The starting design was a 94-residue helical minibinder directed at the damage-inducible protein DinB from an Ignavibacteriota bacterium. All structures and binding outcomes described here were computed, and none was measured in an assay.

Target sequence: MKKYFLDLFEYNNWANDKIIFKLKNVNHNFDGLDPHKIFSHIIAAQDTWLERVKGTKSYNIFLWDEYSIQELEVLSINSHKGWNKFITRMIDKKFEKLCVYKNSKGEENSRSYQDIFQHVINHSTYHRGQINQILRMNNIEPVIIDFIYYC

Starting binder sequence: MSEELEEGIEELFKLMKKANELEEKSFDEEEEEEVSKELDEVAKEIAELMKKLAEKDAKEVLEKMFEYGKEHGAVALRLPRVREAIKEIEELLK

Here is the predicted structure of the unmutated complex.
């Protein structure tokens, strides 16, 4: 399980880096939902879940705040470092154990660590798909980020 | 880079380090409110210093902050007062 999720989070970082590179090179005024806001949400959600699995409190993480692409590059690097460190330090027995956390409404929830890890990957993949759809709708070349092109 | 700008950036790094250290504190519900207040005070100091230094070289200030954040931690970049200062400085660079 450890190697499997470390490899998935390396993919996740590779895909995020591709999005960052694209957004650094796009000069476009988006009506409605801006790719920068969606990518900001990806990173904020990654950090929120990292704090939940660590059992730490997150200060000033707002799920739908928008950051500049230069800020997002820094935040993405730190998010990946934190996730890599957390998973590297886990023991294999713990992956199926329940993590208890409070959701955004302050309600107590529980999910296995491995389900949380899979959720972070799936959630980021879902939203990167939204970014590509917005790019295509604006006649901008989408980013090639299918997992098969990574592995 | 001038000596004045270099010295100001070094002070900025000390404040960014302080923000990183404040967030690393152990969980305690009572400490959560105190840490939040301390973070806001550090953010105010960072934002004021950023704006002062940006009068000399706005691009260099942001580049150095982002370089520091990549290497040492980026807590300051999430603080509302610092984010507002970044937006203001970025507008000057357009």
């Amino acid at each position: 399980m450890k190697k499997y999720f470390l490899d998935l989070f390396e993919y996740n970082n590779w895909a995020n880096d591709k999005i960052i590179f694209k957004l650094k090179n796009v000069n476009h005024n988006f009506d409605g939902l801006d790719p920068h806001k969606i990518f900001s949400h990806i990173i904020a959600a990654q950090d929120t879940w990292l704090e939940r699995v660590k059992g730490t409190k997150s200060y000033n993480i707002f799920l739908w705040d928008e950051y500049s692409i230069q800020e997002l590059e820094v935040l993405s690097i730190n998010s990946h470092k934190g996730w890599n460190k957390f998973i590297t330090r886990m023991i294999d027995k713990k992956f199926e154990k329940l993590c208890v956390y409070k959701n955004s409404k302050g309600e107590e929830n529980s999910r296995s660590y491995q389900d949380i890890f899979q959720h972070v990957i799936n959630h980021s993949t879902y939203h990167r798909g939204q970014i590509n759809q917005i790019l295509r709708m604006n006649n901008i070349e989408p980013v090639i980020i299918d997992f098969i092109y990574y592995c | 880079m001038s000596e004045e700008l270099e010295e100001g950036i070094e002070e900025l790094f000390k404040l960014m380090k302080k923000a990183n250290e404040l967030e690393e504190k152990s969980f305690d519900e009572e400490e959560e409110e105190e840490v939040s207040k301390e973070l806001d005070e550090v953010a105010k100091e960072i934002a004021e210093l950023m704006k002062k230094l940006a009068e000399k070289d706005a691009k260099e200030v942001l580049e150095k902050m982002f370089e520091y954040g990549k290497e040492h931690g980026a807590v300051a970049l999430r603080l509302p007062r610092v984010r507002e200062a970044i937006k203001e400085i970025e507008e000057l660079l357009k």

Target residues are marked as such below, and all others belong to the binder. The first two helices lay against a target loop, with Glu23, Glu32, Val35 and Leu39 around target Tyr59. Phe66, Lys70 and Leu77 met a target helix at Val74, while the fourth and fifth helices reached target Asn60, Ile61 and the stretch from Asp65 to Glu71. The starting design served as the current lead until a variant surpassed it.

Trial 1 put valine in place of Glu90, a fifth-helix residue hydrogen-bonded to target Ser68. The edit left a much weaker predicted binder. Valine made no stable contact, and the binder shifted, drawing Glu23 and Val35 off target Tyr59. The hydrogen bond, which valine's side chain cannot form, may have helped fix the binder's orientation.

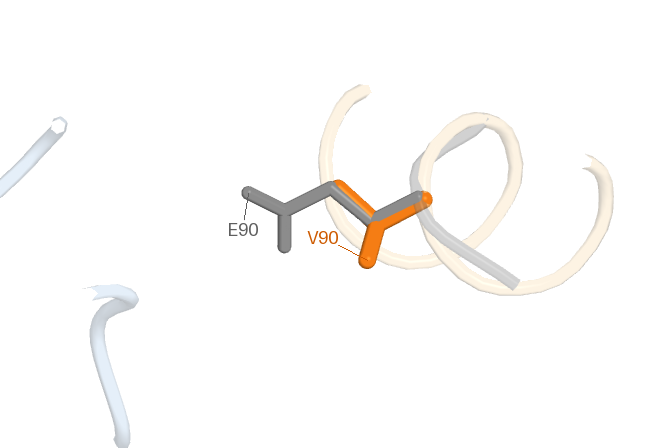
Valine in place of Glu90, with the old binder overlaid on the new pose and no target residue near enough to draw; close-ups show old side chains in gray, new ones in orange and target residues in blue. Throughout, dashed lines are the polar contacts of just the one model drawn; the description keeps to bonds found in a majority of the models.

Trial 2 placed isoleucine at Lys70, which lay in the third helix against target Glu73, Val74 and Ile77, with a salt bridge to that glutamate and a backbone hydrogen bond to target Lys81. Recognition of the target was predicted to deteriorate. Isoleucine still touched target Glu73 and Ile77, but both polar links disappeared and the pose moved. Lysine probably suited this spot by offering both a long nonpolar stem and a charged tip.

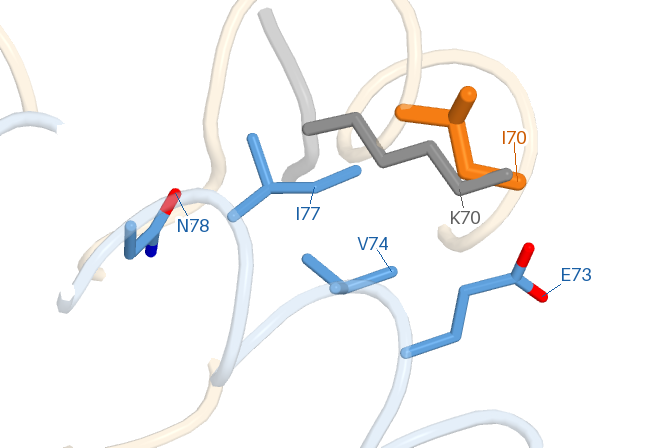
Isoleucine in place of Lys70, beside target Glu73, Val74, Ile77 and Asn78.

Trial 3 combined isoleucine in place of Ala74, phenylalanine in place of Leu77 and tyrosine in place of Arg83. Ala74 had grazed target Val74, Leu75 and Asn78, and Leu77 had rested on target Val74. Arg83 had lain against target Tyr67, paired with target Asp65 and hydrogen-bonded to the backbone of target Glu66. With these edits, the binder was expected to bind far less tightly. Ile74 made fuller contact and Phe77 stayed on the valine, but Tyr83 retained only target Tyr67. The loss of arginine's polar bonds was a plausible cause, although no edit was isolated.

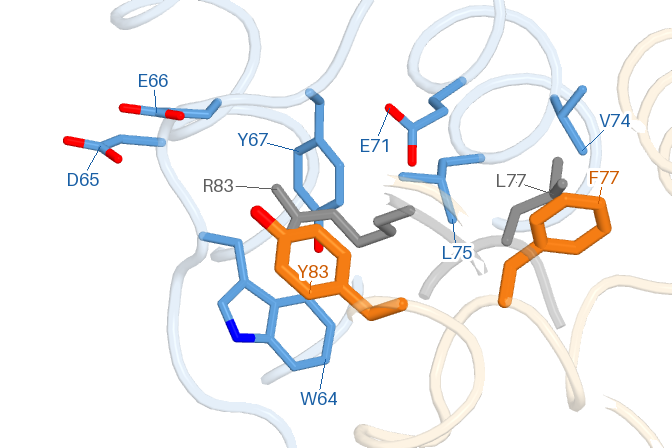
Tyrosine in place of Arg83 and phenylalanine in place of Leu77, with target Asp65, Glu66, Tyr67, Val74 and Leu75.

Trial 4 introduced tyrosine in place of Phe27, a first-helix residue resting on target Lys57. The mutant was predicted to bind about as avidly as the current lead and was not kept. Tyrosine left the lysine and only brushed target Tyr59, while Glu23 gained a hydrogen bond to that residue's backbone. These small changes may have offset each other.

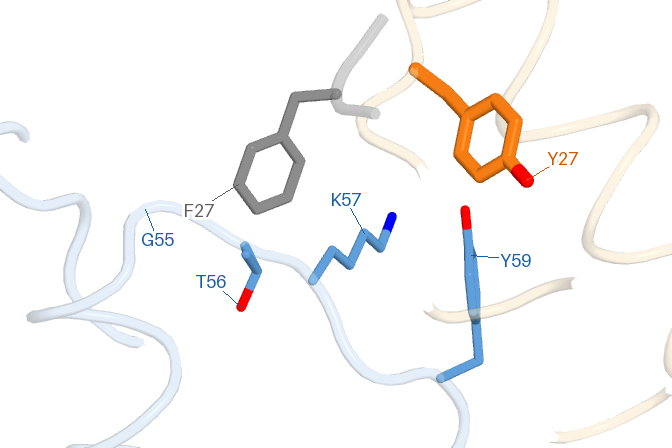
Tyrosine in place of Phe27, near target Gly55, Thr56, Lys57 and Tyr59.

Trial 5 put lysine in place of Leu77, the fourth-helix residue on target Val74. This left the binder far weaker in the prediction. No reliable binding arrangement emerged, so new contacts could not be read. A charge was presumably costly against a nonpolar patch that leucine had matched.

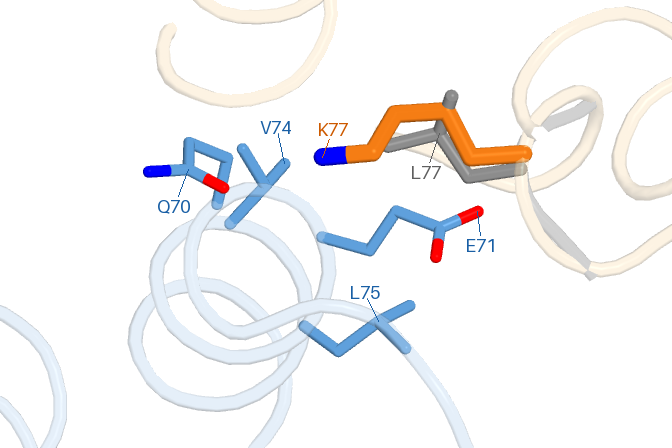
Lysine in place of Leu77, overlaid on the earlier design's pose, with target Gln70, Glu71, Val74 and Leu75.

Trial 6 tested lysine in place of Ile86, which leaned on target Glu71 from the fifth helix. Modelled recognition of the target deteriorated. Lysine formed a salt bridge with the glutamate, but the binder moved, separating Phe66 from target Val74 and Val35 from target Tyr59. The new ion pair apparently did not repay the packing lost elsewhere.

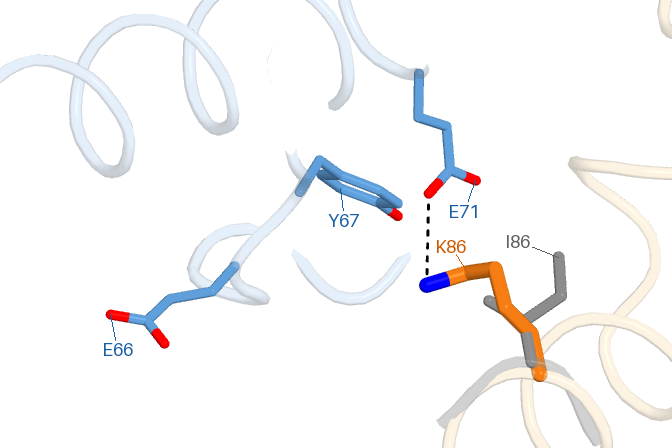
Lysine in place of Ile86, with the old binder overlaid on the new pose, near target Glu66, Tyr67 and Glu71.

Trial 7 placed arginine at Glu90, the hydrogen-bond partner of target Ser68. With this edit, the binder was expected to bind less tightly. Arginine made only glancing contact with target Ser68 and Glu71, and new salt bridges elsewhere came with lost contacts at target Lys57 and Tyr59. Since neither valine nor arginine kept the serine bond, glutamate's ability to accept it seemed the relevant property.

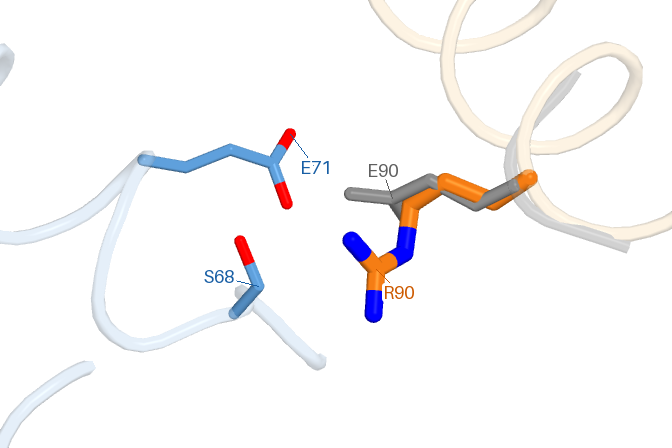
Arginine in place of Glu90, with the old binder overlaid on the new pose, beside target Ser68 and Glu71.

Trial 8 brought together glycine in place of Ser36, tyrosine in place of Leu77 and valine in place of Ile86. The old residues had, respectively, skimmed target Tyr59, covered target Val74 and touched target Glu71. The mutant was predicted to bind less avidly than the current lead. Tyr77 and Val86 kept the same partners, whereas Gly36 had none and Glu23 left target Tyr59. Thinner packing around that tyrosine may have contributed, but the three effects could not be separated.

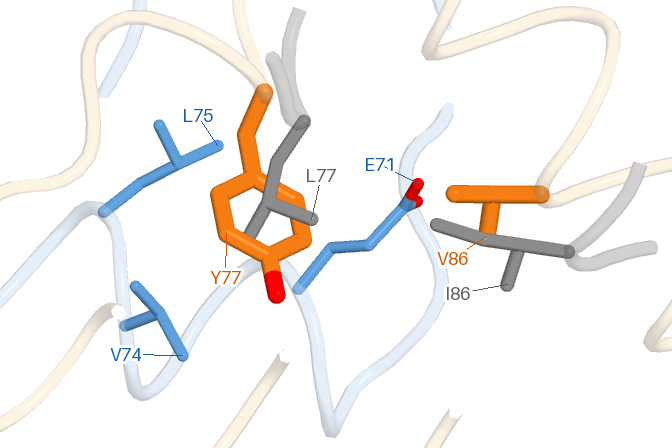
Tyrosine in place of Leu77 and valine in place of Ile86, with target Glu71, Val74 and Leu75.

Trial 9 put glutamine in place of Arg78, which lay in the fourth helix against target Ile61 and Leu75. The result was a weaker predicted binder. Glutamine kept both contacts, although Pro80 left target Asn60 and Val35 left target Tyr59. The local packing did not explain the decline, but the positive charge may have mattered with target Asp47 nearby.

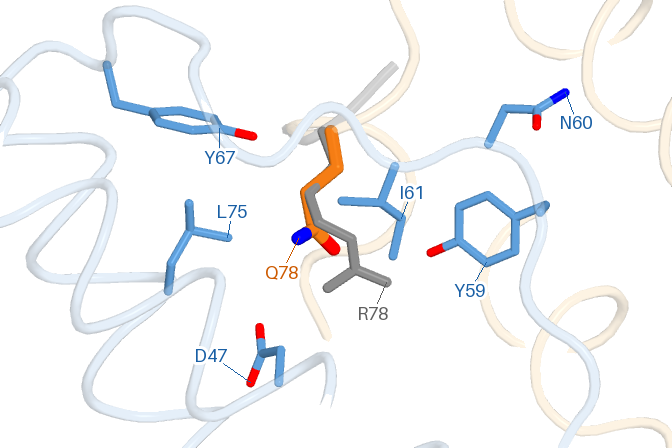
Glutamine in place of Arg78, among target Asp47, Asn60, Ile61, Tyr67 and Leu75.

Trial 10 tested lysine in place of Phe27, the neighbor of target Lys57. Recognition was predicted to improve, and the variant became the current lead. Lys27 settled against target Thr56, and Glu23 gained a hydrogen bond to the backbone of target Tyr59. That bond had also appeared with Tyr27, without benefit, so it was unlikely to be the whole explanation. A flexible, polar side chain may have fitted this loop better than either aromatic ring.

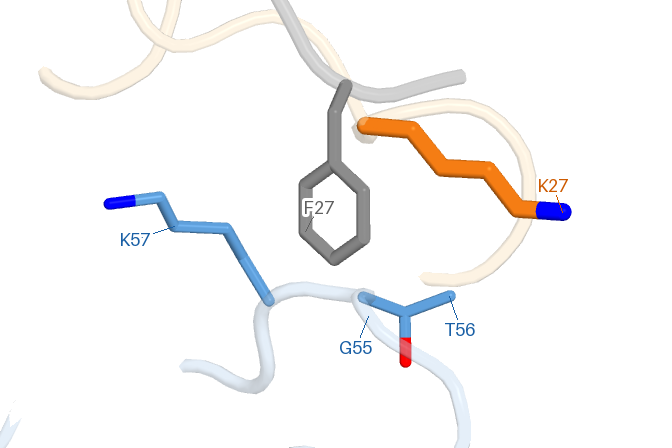
Lysine in place of Phe27, beside target Gly55, Thr56 and Lys57.

Trial 11 introduced histidine in place of Leu77, again at the contact with target Val74. With this edit, the binder was expected to bind much less tightly. Histidine still touched the valine, but Glu23 and Val35 came away from target Tyr59. Together with the lysine result, this suggested that the position needed a nonpolar side chain, and that contact alone was insufficient.

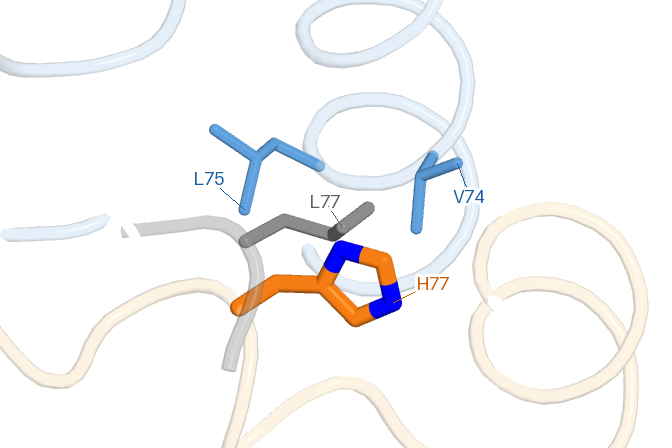
Histidine in place of Leu77, against target Val74 and Leu75.

Trial 12 put arginine in place of Gly73, a loop residue in marginal contact with target Asn78. The mutant was predicted to bind less avidly than the current lead. Arginine sat close to the like charge of target Lys54, and Arg78 lost target Ile61. Repulsion and added bulk in a close-fitting loop probably outweighed the salt bridges gained elsewhere.

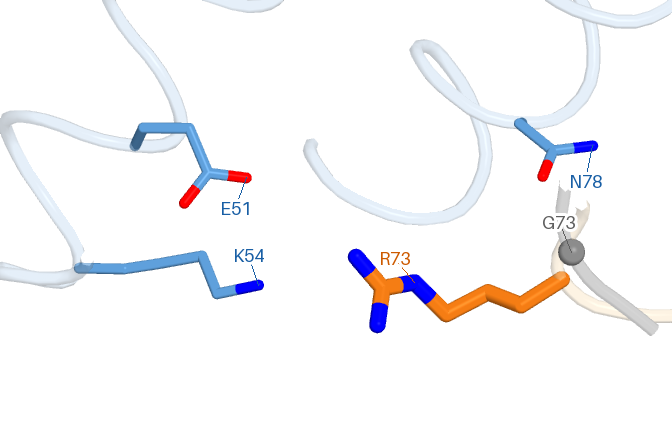
Arginine in place of Gly73, near target Glu51, Lys54 and Asn78.

Trial 13 combined tyrosine in place of Lys70, lysine in place of Gly73 and methionine in place of Arg83. Lys70 and Arg83 had formed salt bridges with target Glu73 and Asp65, respectively, and Gly73 had lain just within reach of target Asn78. The edits left a far weaker predicted binder. The complex could not be modelled with confidence. Removing two ion pairs while adding a charge at position 73 may have compounded the damage, though the individual shares were unknown.

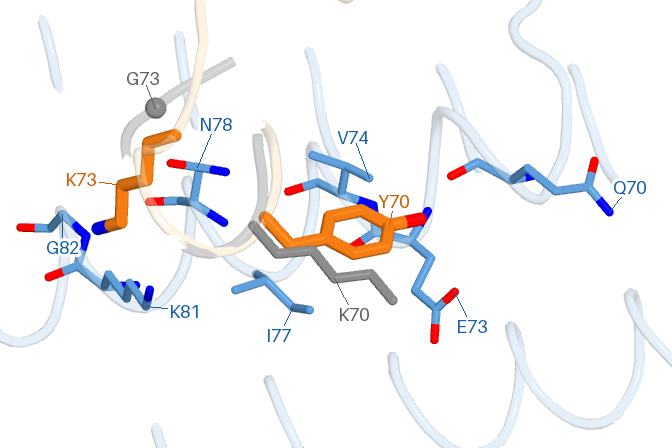
Tyrosine in place of Lys70 and lysine in place of Gly73, overlaid on the earlier design's pose, with target Glu73, Val74, Ile77, Asn78 and Lys81.

Trial 14 tested glycine in place of Ser26, a first-helix residue that touched and hydrogen-bonded to target Tyr59. Modelled recognition improved, and the edit was carried forward. Gly26 bonded to the tyrosine through its backbone. Lys27 gained a salt bridge with target Glu51 and a backbone bond with target Lys57, while Arg78 reached the backbone of target Asn60, although Glu23 and Arg83 each lost a hydrogen bond. Removing the side chain probably let the helix sit closer to the target loop.

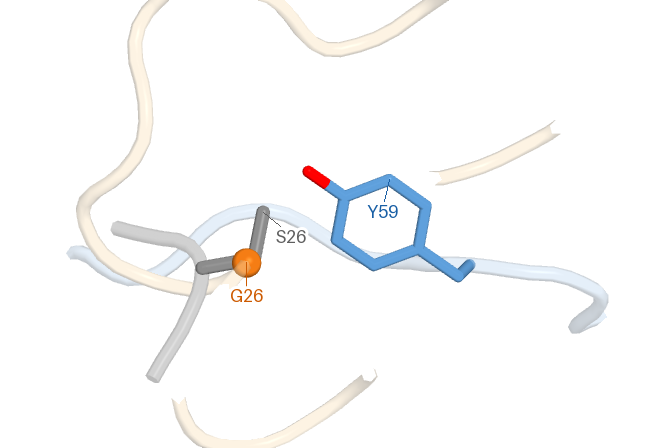
Glycine in place of Ser26, beside target Tyr59.

Trial 15 made three edits: leucine in place of Phe13, lysine in place of Glu23 and glycine in place of Ala43. Only Glu23 had a steady contact, on target Tyr59. With these edits, the binder was expected to bind more tightly, and it became the current lead. Lys23 took over the salt bridge to target Glu51 from Lys27, despite lying near target Lys54. Arg78 gained a salt bridge with target Asp47 and a hydrogen bond to target Tyr67, and Arg83 recovered its bond to the backbone of target Glu66. Better charge pairing was a plausible reason, but Leu13 and Gly43, though still out of contact, could have contributed through the fold.

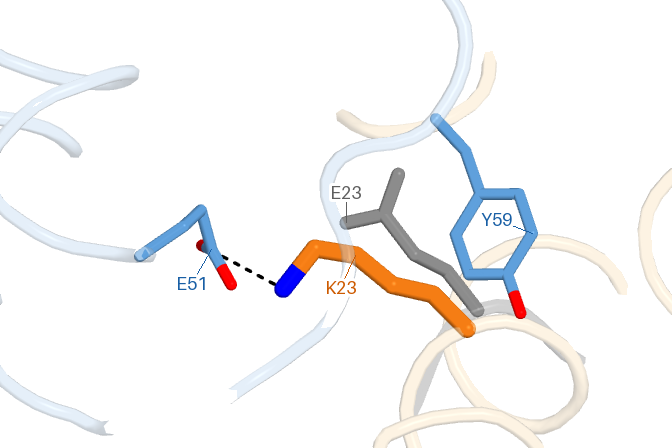
Lysine in place of Glu23, with target Glu51 and Tyr59.

Trial 16 combined methionine in place of Glu32, valine in place of Phe66 and tyrosine in place of Arg83. Glu32 had paired with target Lys57 and touched target Tyr59, Phe66 had covered target Gln70, Glu71 and Val74, and Arg83 had engaged target Asp65 through Tyr67. The mutant was predicted to bind far less avidly than the current lead. No dependable pose was found. The edits removed two salt-bridging groups and a broad aromatic surface at once, and any of these losses could have mattered.

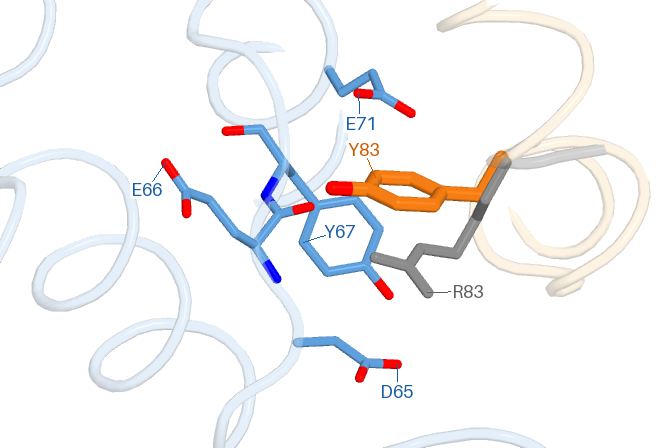
Tyrosine in place of Arg83, overlaid on the earlier design's pose, with target Asp65, Glu66, Tyr67 and Glu71.

Trial 17 put glutamate in place of Arg78, which by then paired with target Asp47, hydrogen-bonded to target Tyr67 and lay against target Asn60, Ile61 and Leu75. This left the binder much weaker in the prediction. Glutamate made a backbone hydrogen bond to target Asn60 but faced the like charge of target Asp47, and Gly26 and Val35 lost their hold on target Tyr59. Along with the milder decline for neutral glutamine, this pointed to a preference for positive charge.

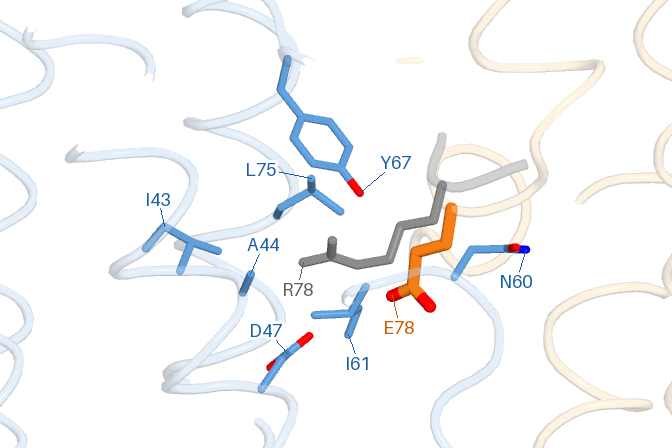
Glutamate in place of Arg78, among target Asp47, Asn60, Ile61, Tyr67 and Leu75.

Trial 18 introduced glutamate in place of Ser36, which now rested on target Tyr59 from the second helix. Recognition was predicted to remain essentially unaltered, and the edit was not retained. Glutamate kept the tyrosine contact and added a salt bridge with target Lys57. Because Glu32 already paired with that lysine, a second acid may have offered little.

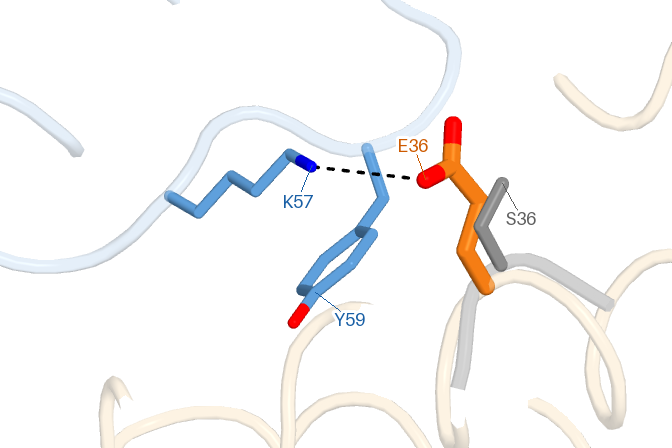
Glutamate in place of Ser36, beside target Lys57 and Tyr59.

The best design overall came from trial 15 and carried Leu13, Lys23, Gly26, Lys27 and Gly43. Its interface was modelled with confidence, and it was predicted to bind far better than the starting design.

Final binder sequence: MSEELEEGIEELLKLMKKANELKEKGKDEEEEEEVSKELDEVGKEIAELMKKLAEKDAKEVLEKMFEYGKEHGAVALRLPRVREAIKEIEELLK

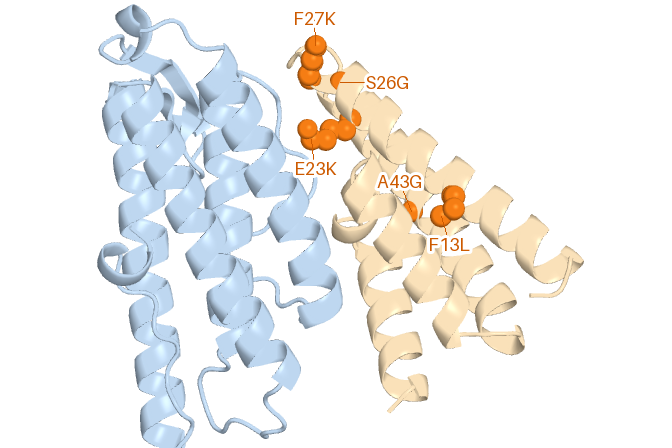
The whole final complex, with the target in pale blue, the binder in pale orange and side chains that differ from the start as orange spheres.

The predictions favored a binder that held both the target's Tyr59 loop and its Val74 helix. At the loop, they favored glycine at position 26 and lysine over an aromatic residue at 27, with Glu32, Val35, Ser36 and Leu39 surrounding the tyrosine. At the helix, they favored nonpolar Leu77, accompanied by Phe66 and the long stem of Lys70. Among the polar contacts, single edits supported Arg78 facing target Asp47, Lys70 facing target Glu73 and Glu90 accepting a hydrogen bond from target Ser68. Lys23 at target Glu51, Glu32 at target Lys57, Arg83 at target Asp65 and the ring of Phe66 also appeared useful, but were changed only in combination.

The predictions disfavored polar residues at position 77, neutral or acidic replacements at 78, a large basic residue at 73 and lysine at 86. They also gave little reward for extra salt bridges that duplicated an existing pair or came at the expense of packing around target Tyr59.